# Nanobody design against a DUF3617 family protein

The target, a DUF3617 family protein from the Telluria group: MRHITKGFLAGALIFGFAFAAPQNTWDGTYSAFSGYFLLYSNDLAEKAPPTKADRRASFAVQGAIAKTLFESIGPDQKDACGASTDLRIRSRGDLSCTHYKPDKKNPYTCHFGLDLKTGKSIAGSIC

The starting nanobody, 113 residues long: DVQLQASGGGSVQAGGSLRLSCVASQNISYLFTLGWYRQVPGSQRERVALIYGRKIIYAGSVEGRFTISRDNAKNSIYLQMNNLKPEDSAVYYCRAEYFENYWGQGTQVTVSS

Modelled complex:
């Protein structure tokens, strides 16, 4: 899919200039995101510095991608990991996402992990 | 940034109890890993208790005697310490961790035999 801005607008635009809203078209390109990572060994509750024999990564993504991931998985878990009226939690496999309503700057965060020795998916958060 | 203020330390006889409190300067959500650590001079800081969501982990030496808890309405973390022993004497630090580590200033606990 392509963002179409070239050359020709529909004839209705001849009556005056209006900025057409950008089409939400998929174009196969990457988007930037922000987040954090942690390299570690052991499990996250007892994490230690990574070693050659045990290297794991926890990733946290925020911003638009985190909101998208949260909205793509469900339902809200009501009894997990401190879920409350202010904190909605969703998970699917090793992906765990939160919507923390009081944080107006970064209300959505998603965690996932990798075992760097094997390349396999692991959890990115304690719960 | 989150600032933590620890209190509730003091001197107590062996077998006694103390309750440590740690107040955060802003709302601490269930997303934070919260804990109490302790340090004696000349040693590394050691974990006493950890809470994340509903998961709680204690050091073996304090399990059954200490209880960590949180009150999110008061932005507070507590450590109830019962049946105190002289080896529990240390400076106790609260910790809040999300993407960064935040430490309280510490509160001295002294248990005399």
């Amino acid at each position: 899919m392509r963002h179409i801005t070239k050359g020709f607008l529909a004839g209705a635009l001849i009556f005056g200039f209006a900025f057409a809203a950008p089409q939400n078209t998929w174009d196969g390109t990457y988007s930037a995101f922000s987040g954090y990572f942690l390299l570690y060994s052991n499990d996250l509750a007892e994490k230690a510095p990574p070693t050659k024999a045990d290297r794991r990564a926890s990733f946290a993504v925020q911003g638009a991608i985190a909101k998208t991931l949260f909205e793509s998985i469900g339902p809200d878990q009501k009894d997990a990991c401190g879920a409350s009226t202010d904190l909605r939690i969703r998970s699917r496999g090793d992906l765990s996402c939160t919507h923390y309503k009081p944080d107006k700057k970064n209300p959505y965060t998603c965690h996932f992990g990798l075992d760097l020795k094997t390349g396999k998916s692991i959890a990115g958060s304690i719960c | 940034d989150v600032q933590l203020q620890a209190s509730g330390g003091g001197s107590v006889q062996a077998g006694g109890s103390l309750r440590l409190s740690c107040v955060a300067s802003q709302n601490i959500s269930y997303l934070f890993t919260l804990g109490w650590y302790r340090q004696v001079p000349g040693s590394q800081r050691e974990r006493v208790a950890l809470i994340y969501g509903r998961k709680i982990i204690y050091a073996g030496s304090v399990e059954g005697r200490f209880t960590i808890s949180r009150d999110n309405a008061k932005n507070s973390i507590y450590l109830q310490m019962n049946n105190l022993k002289p080896e529990d004497s240390a400076v106790y630090y609260c910790r809040a961790e999300y993407f960064e580590n935040y430490w309280g200033q510490g509160t001295q606990v002294t248990v005399s035999s």

The site combines target strands, carrying Tyr36, Ala60, Leu87, Thr98, Tyr100 and Thr109, with loops carrying Ala45, Glu46, Lys47, Cys81, Gly82, Ile126 and Cys127. The nanobody meets it with all three CDR loops and with framework Arg47, which forms a salt bridge to target Glu46. Numbering is sequential along each chain and follows no antibody scheme.

All structures and binding effects here are predicted, and none has been measured. Each round mutates the best design so far, called the reference, and is compared with it.

Round 1. Mutating arginine 54 to histidine in CDR2 gives a design that scores level with the reference. The arginine only grazes target Cys81 and Gly82, whereas the histidine ring rests against them. Binder Leu31 meanwhile loses contact with target Tyr100, and the mutation is not kept.

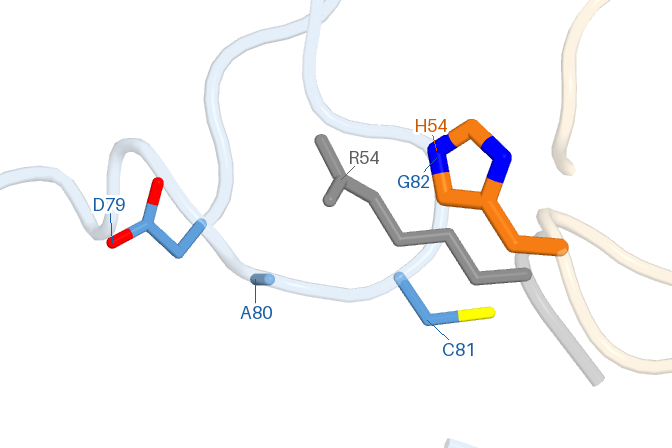
Arginine 54 to histidine beside target Cys81 and Gly82, with the old side chain in gray, the new one in orange and target residues in blue. Here and below, any dashes link polar atoms that lie close in one sampled model; only those that persist from model to model count as bonds in the text.

Round 2. With serine 29 to leucine in CDR1, the design scores about the same as the reference. The serine lies against target Tyr100, but the leucine finds no lasting partner. The nanobody shifts, gaining some contacts and losing others, including those of its Tyr52 with target Cys81 and Cys127. Serine stays.

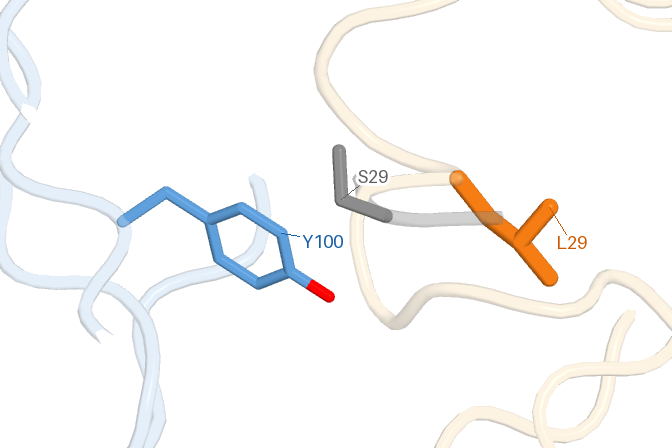
Serine 29 to leucine, shown with target Tyr100.

Round 3. Tyrosine 98 to glutamate in CDR3 scores below the reference. The tyrosine hydrogen-bonds to target Thr109, and with glutamate the nanobody can no longer be placed reliably. A shorter, negatively charged side chain probably suits this stretch of strand poorly.

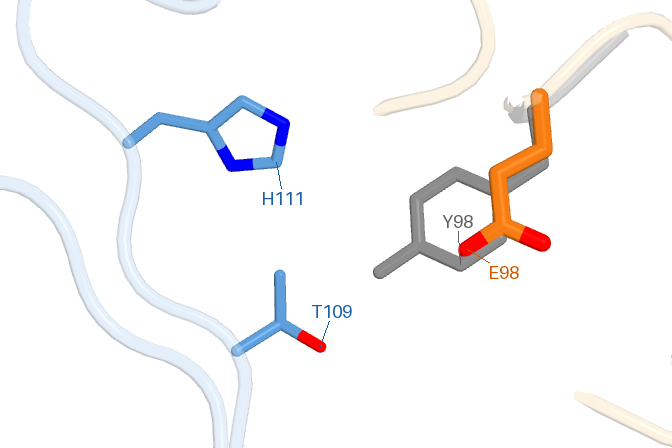
Tyrosine 98 to glutamate near target Thr109 and His111.

Round 4. Tyrosine 52 to isoleucine and glycine 53 to aspartate in CDR2, together with phenylalanine 99 to aspartate in CDR3, score far below the reference. In the reference, Tyr52 covers target Cys81, Ile126 and Cys127, Gly53 skims Cys81 and Gly82, and Phe99 sits on Tyr36 and Ala60. The variant has no dependable binding mode. Losing two rings and adding two charges at largely nonpolar surfaces is a plausible cause, but the blame cannot be divided.

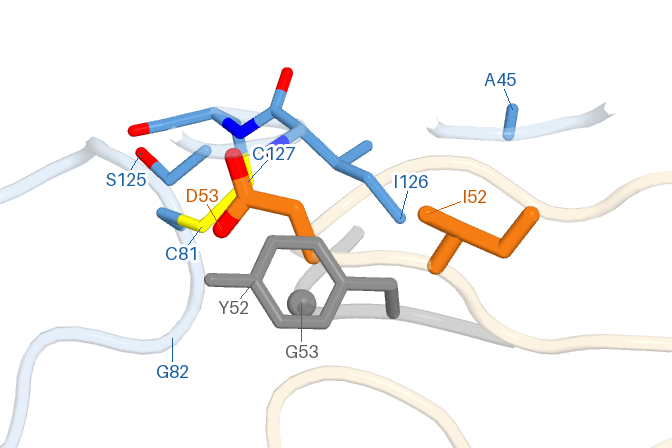
Tyrosine 52 to isoleucine and glycine 53 to aspartate, laid onto the earlier design's pose near target Cys81, Gly82, Ile126 and Cys127.

Round 5. Combining serine 29 to tyrosine, tyrosine 30 to arginine and phenylalanine 99 to asparagine puts the design far below the reference. The original residues touch target Tyr100, Gly82 and the Tyr36 and Ala60 patch, respectively, and the variant's position on the target is uncertain. Losing Phe99 is common to this round and the previous one, though the CDR1 mutations may contribute.

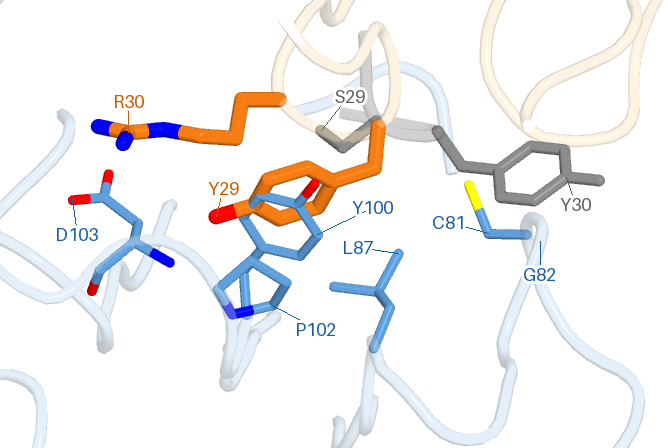
Tyrosine 30 to arginine and serine 29 to tyrosine, laid onto the earlier design's pose near target Gly82, Leu87 and Tyr100.

Round 6. A variant with serine 29 to proline, threonine 33 to serine and phenylalanine 99 to tryptophan scores below the reference. No trustworthy arrangement emerges. Proline restricts the CDR1 backbone next to target Tyr100, serine trims a side chain that brushes target Ile126, and tryptophan enlarges the ring on target Tyr36 and Ala60. Any of these could be responsible.

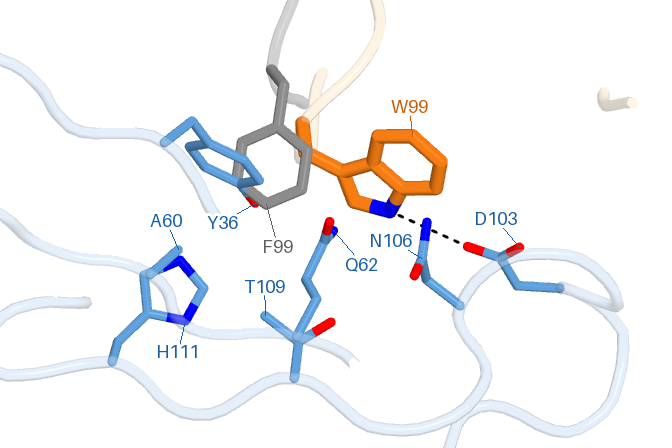
Phenylalanine 99 to tryptophan, with target Tyr36, Ala60, Gln62 and Thr109.

Round 7. Asparagine 27 to tryptophan in CDR1 scores on a par with the reference. The asparagine hardly reaches target Tyr100, while the tryptophan both lies against it and hydrogen-bonds to it. Binder Tyr98 also picks up target His111. However, binder Ser29 and Leu31 let go of Tyr100, so the new ring seems only to replace existing contacts, and it is not kept.

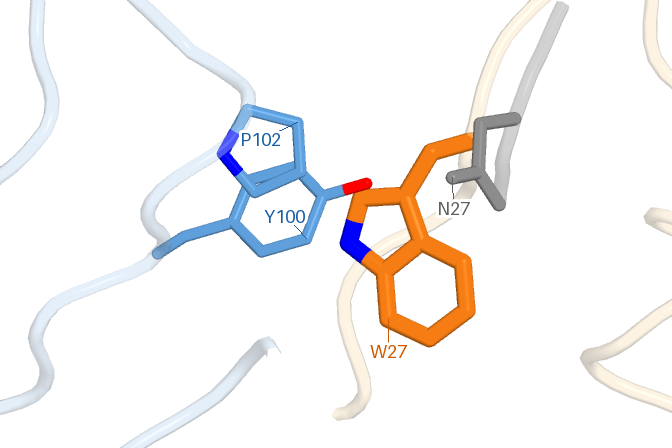
Asparagine 27 to tryptophan beside target Tyr100 and Pro102.

Round 8. After lysine 55 to glutamine in CDR2, the design scores much like the reference. The lysine leans on target Ile126, presumably through its hydrocarbon stem, and the glutamine only brushes Ile126 and Cys127. Neither this contact nor the positive charge appears essential. Lysine stays.

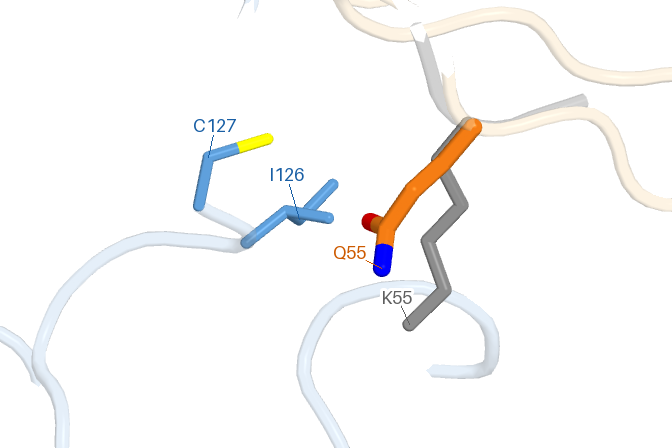
Lysine 55 to glutamine near target Ile126 and Cys127.

Round 9. Leucine 34 to methionine in CDR1 scores even with the reference. Neither side chain makes a persistent contact with the target, and the only difference at the interface is that binder Leu31 leaves target Tyr100. The reference is unchanged.

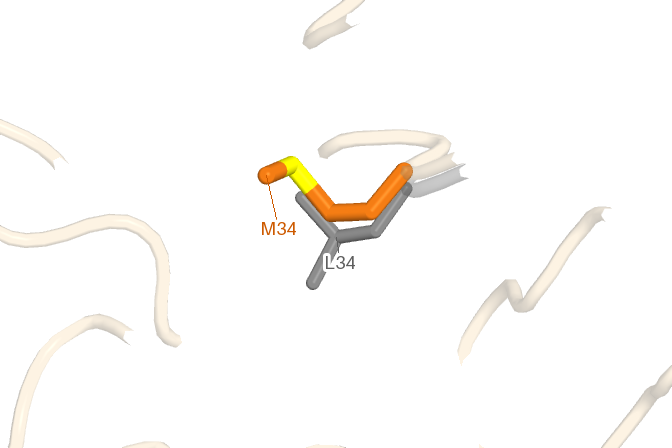
Leucine 34 to methionine, with no target residue close enough to be drawn.

Round 10. Glutamate 97 to phenylalanine in CDR3 scores neither above nor below the reference. A salt bridge with target Lys47 gives way to a ring resting on the same lysine. Binder Tyr98 gains target His111, while binder Leu31 loses target Thr98 and Tyr100, and binder Tyr52 loses target Cys81. The salt bridge looks replaceable, but the exchange brings no benefit and is dropped.

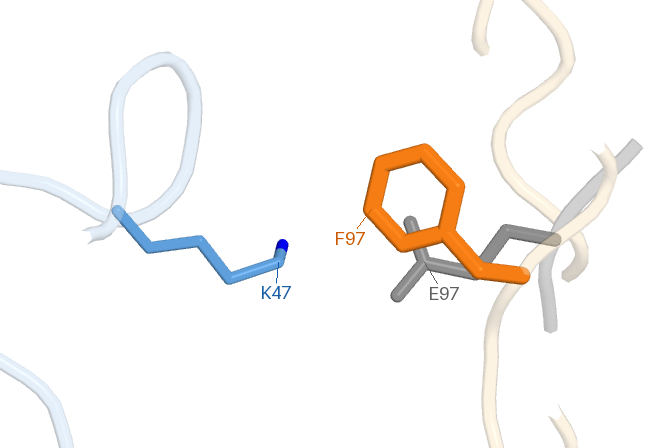
Glutamate 97 to phenylalanine next to target Lys47.

Round 11. Tyrosine 30 to valine in CDR1 scores far above the reference. The tyrosine lies on target Gly82 in a loop, whereas the valine meets Leu87 on a strand. A compact, branched hydrocarbon is a natural partner for leucine and may let the nanobody settle more closely. Consistent with that, binder Arg47 gains a hydrogen bond to the backbone of target Ala45, and binder Arg54 now rests on target Cys81. This design becomes the reference.

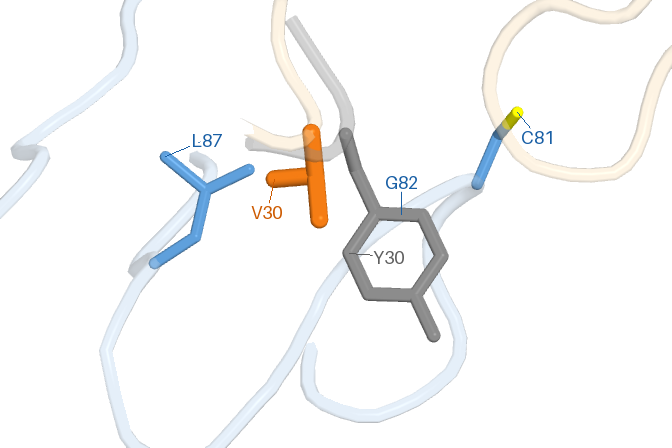
Tyrosine 30 to valine among target Cys81, Gly82 and Leu87.

Round 12. Leucine 34 to methionine, now alongside Val30, scores above the reference. Position 34 still has no stable target contact, so any effect is probably indirect. Binder Thr33 settles against target Ile126 and binder Tyr98 hydrogen-bonds to target His111, while the new bond from binder Arg47 to target Ala45 is lost. Met34 is carried forward, and the contrast with round 9 suggests that its value depends on the surrounding sequence.

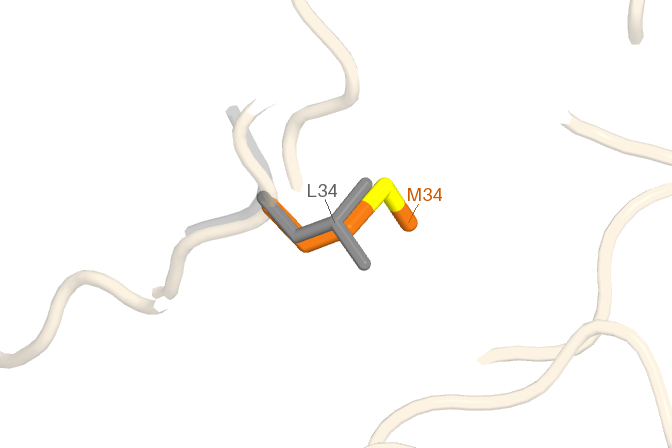
Leucine 34 to methionine in the Val30 design, with no target residue near enough to show.

Round 13. Together, leucine 50 to phenylalanine and arginine 54 to serine in CDR2 and tyrosine 98 to arginine in CDR3 score above the reference. Leu50 by now only grazes target Ala45, while the larger phenylalanine spans Ala45 and Ile126. Position 54 stays in light contact with the target's Cys81 loop. Arg98 hydrogen-bonds to target Thr109, replacing the tyrosine's bond to His111. Binder Arg47 regains the target Ala45 backbone, and binder Thr33 eases off target Ile126. All three mutations enter the reference, and none can be credited alone.

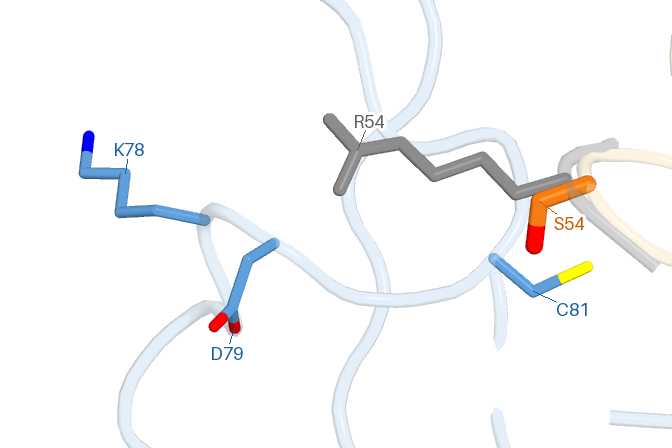
Arginine 54 to serine near target Lys78, Asp79 and Cys81.

Round 14. Leucine 31 to alanine in CDR1 drops the design below the reference. The leucine fits against target Leu87 and Thr98, and alanine is too short to hold either. Binder Val30 picks up target Gly82, which apparently does not make up for the lost nonpolar contact.

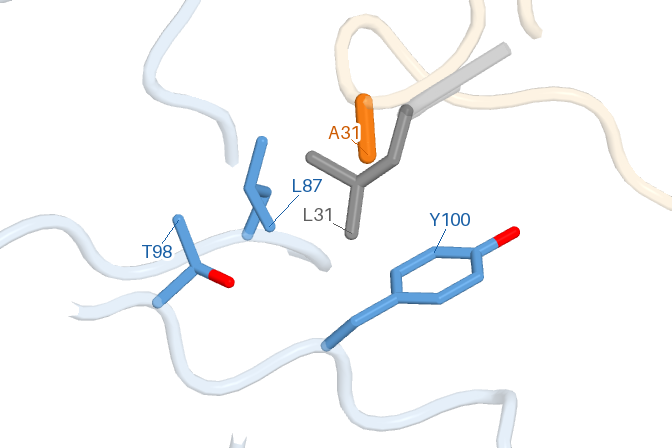
Leucine 31 to alanine facing target Leu87, Thr98 and Tyr100.

Round 15. With threonine 33 to tyrosine in CDR1, the design scores far below the reference. The threonine just brushes target Ile126, while the tyrosine lies against target Leu44 and Lys47 and hydrogen-bonds to the Leu44 backbone. The nanobody moves, however, and its Leu31 loses target Leu87, its Phe50 loses target Ile126, and its Arg47 loses the target Ala45 backbone. The bulky ring seems to win its own contacts at the expense of more valuable ones.

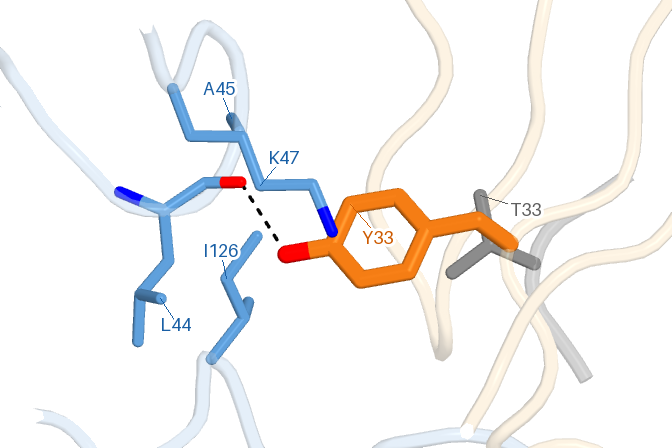
Threonine 33 to tyrosine with target Leu44, Ala45, Lys47 and Ile126.

Round 16. Serine 29 to glycine, threonine 33 to aspartate and arginine 98 to glycine jointly score far below the reference. The variant cannot be positioned with confidence. It removes the side chains that meet target Tyr100 and Thr109 and puts a charge where threonine skirts the nonpolar target Ile126. This round does not separate those effects.

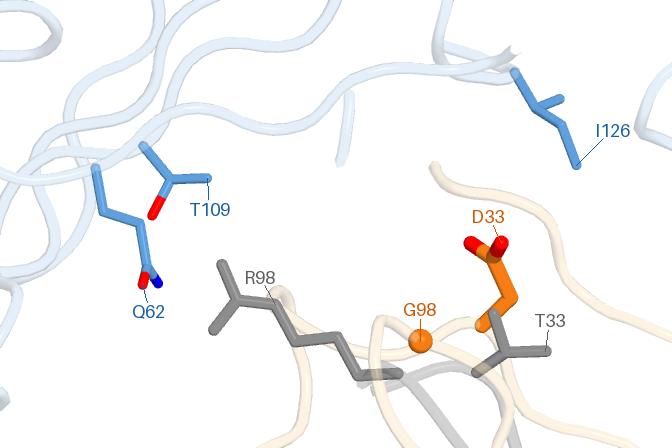
Arginine 98 to glycine and threonine 33 to aspartate, with target Gln62, Thr109 and Ile126.

Round 17. On its own, phenylalanine 99 to valine scores far below the reference. The phenylalanine covers target Tyr36 and Ala60, and with valine no reliable complex is predicted. Since valine is also nonpolar, the size and flat shape of the ring probably matter. Losing that ring may also explain much of rounds 4 and 5.

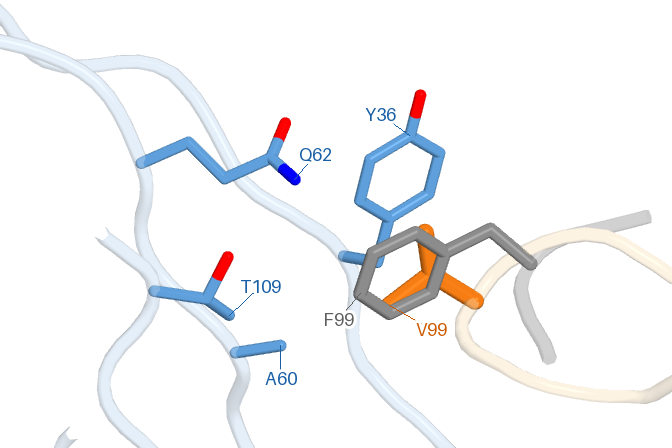
Phenylalanine 99 to valine opposite target Tyr36 and Ala60.

Round 18. Serine 54 to lysine scores about level with the reference. The serine skims target Cys81 and Gly82, and the longer lysine also reaches Asp79 and Ala80, but only faintly and without a salt bridge. As in round 1, this position appears tolerant. Serine stays.

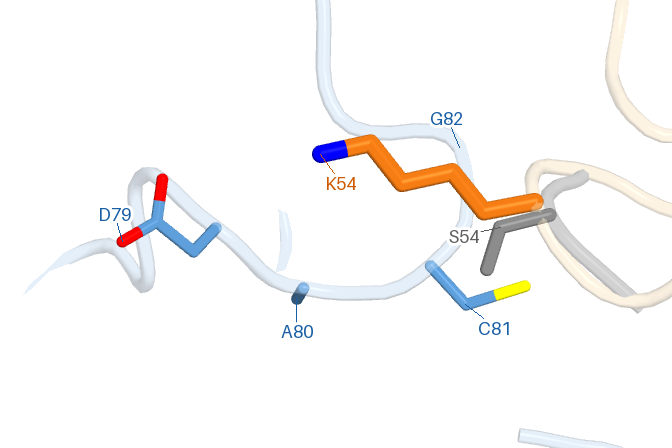
Serine 54 to lysine along target Asp79, Ala80, Cys81 and Gly82.

Round 19. Serine 29 to glycine, this time alone, scores much the same as the reference. Contact with target Tyr100 fades to a light touch at no apparent cost, which points to the mutations at 33 and 98 as the likelier trouble in round 16. The reference stands.

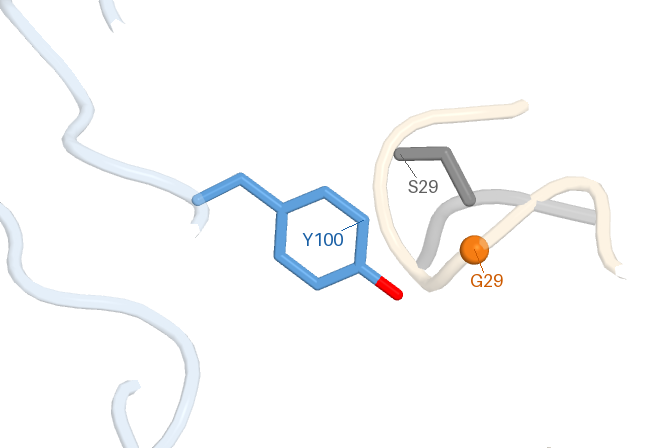
Serine 29 to glycine beside target Tyr100.

The best design overall comes from round 13 and carries Val30, Met34, Phe50, Ser54 and Arg98. It scores far above the starting nanobody, and its interface is predicted with confidence.

Its sequence: DVQLQASGGGSVQAGGSLRLSCVASQNISVLFTMGWYRQVPGSQRERVAFIYGSKIIYAGSVEGRFTISRDNAKNSIYLQMNNLKPEDSAVYYCRAERFENYWGQGTQVTVSS

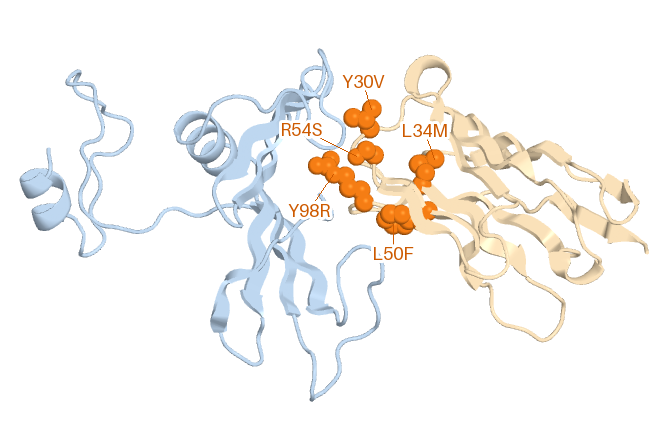
The final complex, with the target in pale blue, the binder in pale orange and side chains that differ from the start as orange spheres.

Against this target, the predictions favor well-fitted nonpolar contacts on the strands. Binder position 99 wants phenylalanine over target Tyr36 and Ala60. Around target Leu87, a compact valine at 30 gives the largest predicted gain, and position 31 needs the reach of leucine, which also meets target Thr98. Methionine at 34 helps once Val30 is present.

On the target's loops, the favored design sets its Phe50 and Tyr52 against Ala45, Cys81, Ile126 and Cys127, and its Arg47 against Glu46 and the Ala45 backbone, although none of the three is tested alone. Position 98 appears to suit a long hydrogen-bond donor, tyrosine or arginine, directed at target Thr109. Positions 27, 29, 54, 55 and 97 tolerate the single substitutions tried.

The predictions argue against replacing Phe99, shortening Leu31, or putting glutamate at 98 or a bulky ring at 33. Added contacts are a poor guide when they displace the ones already holding the nanobody in place.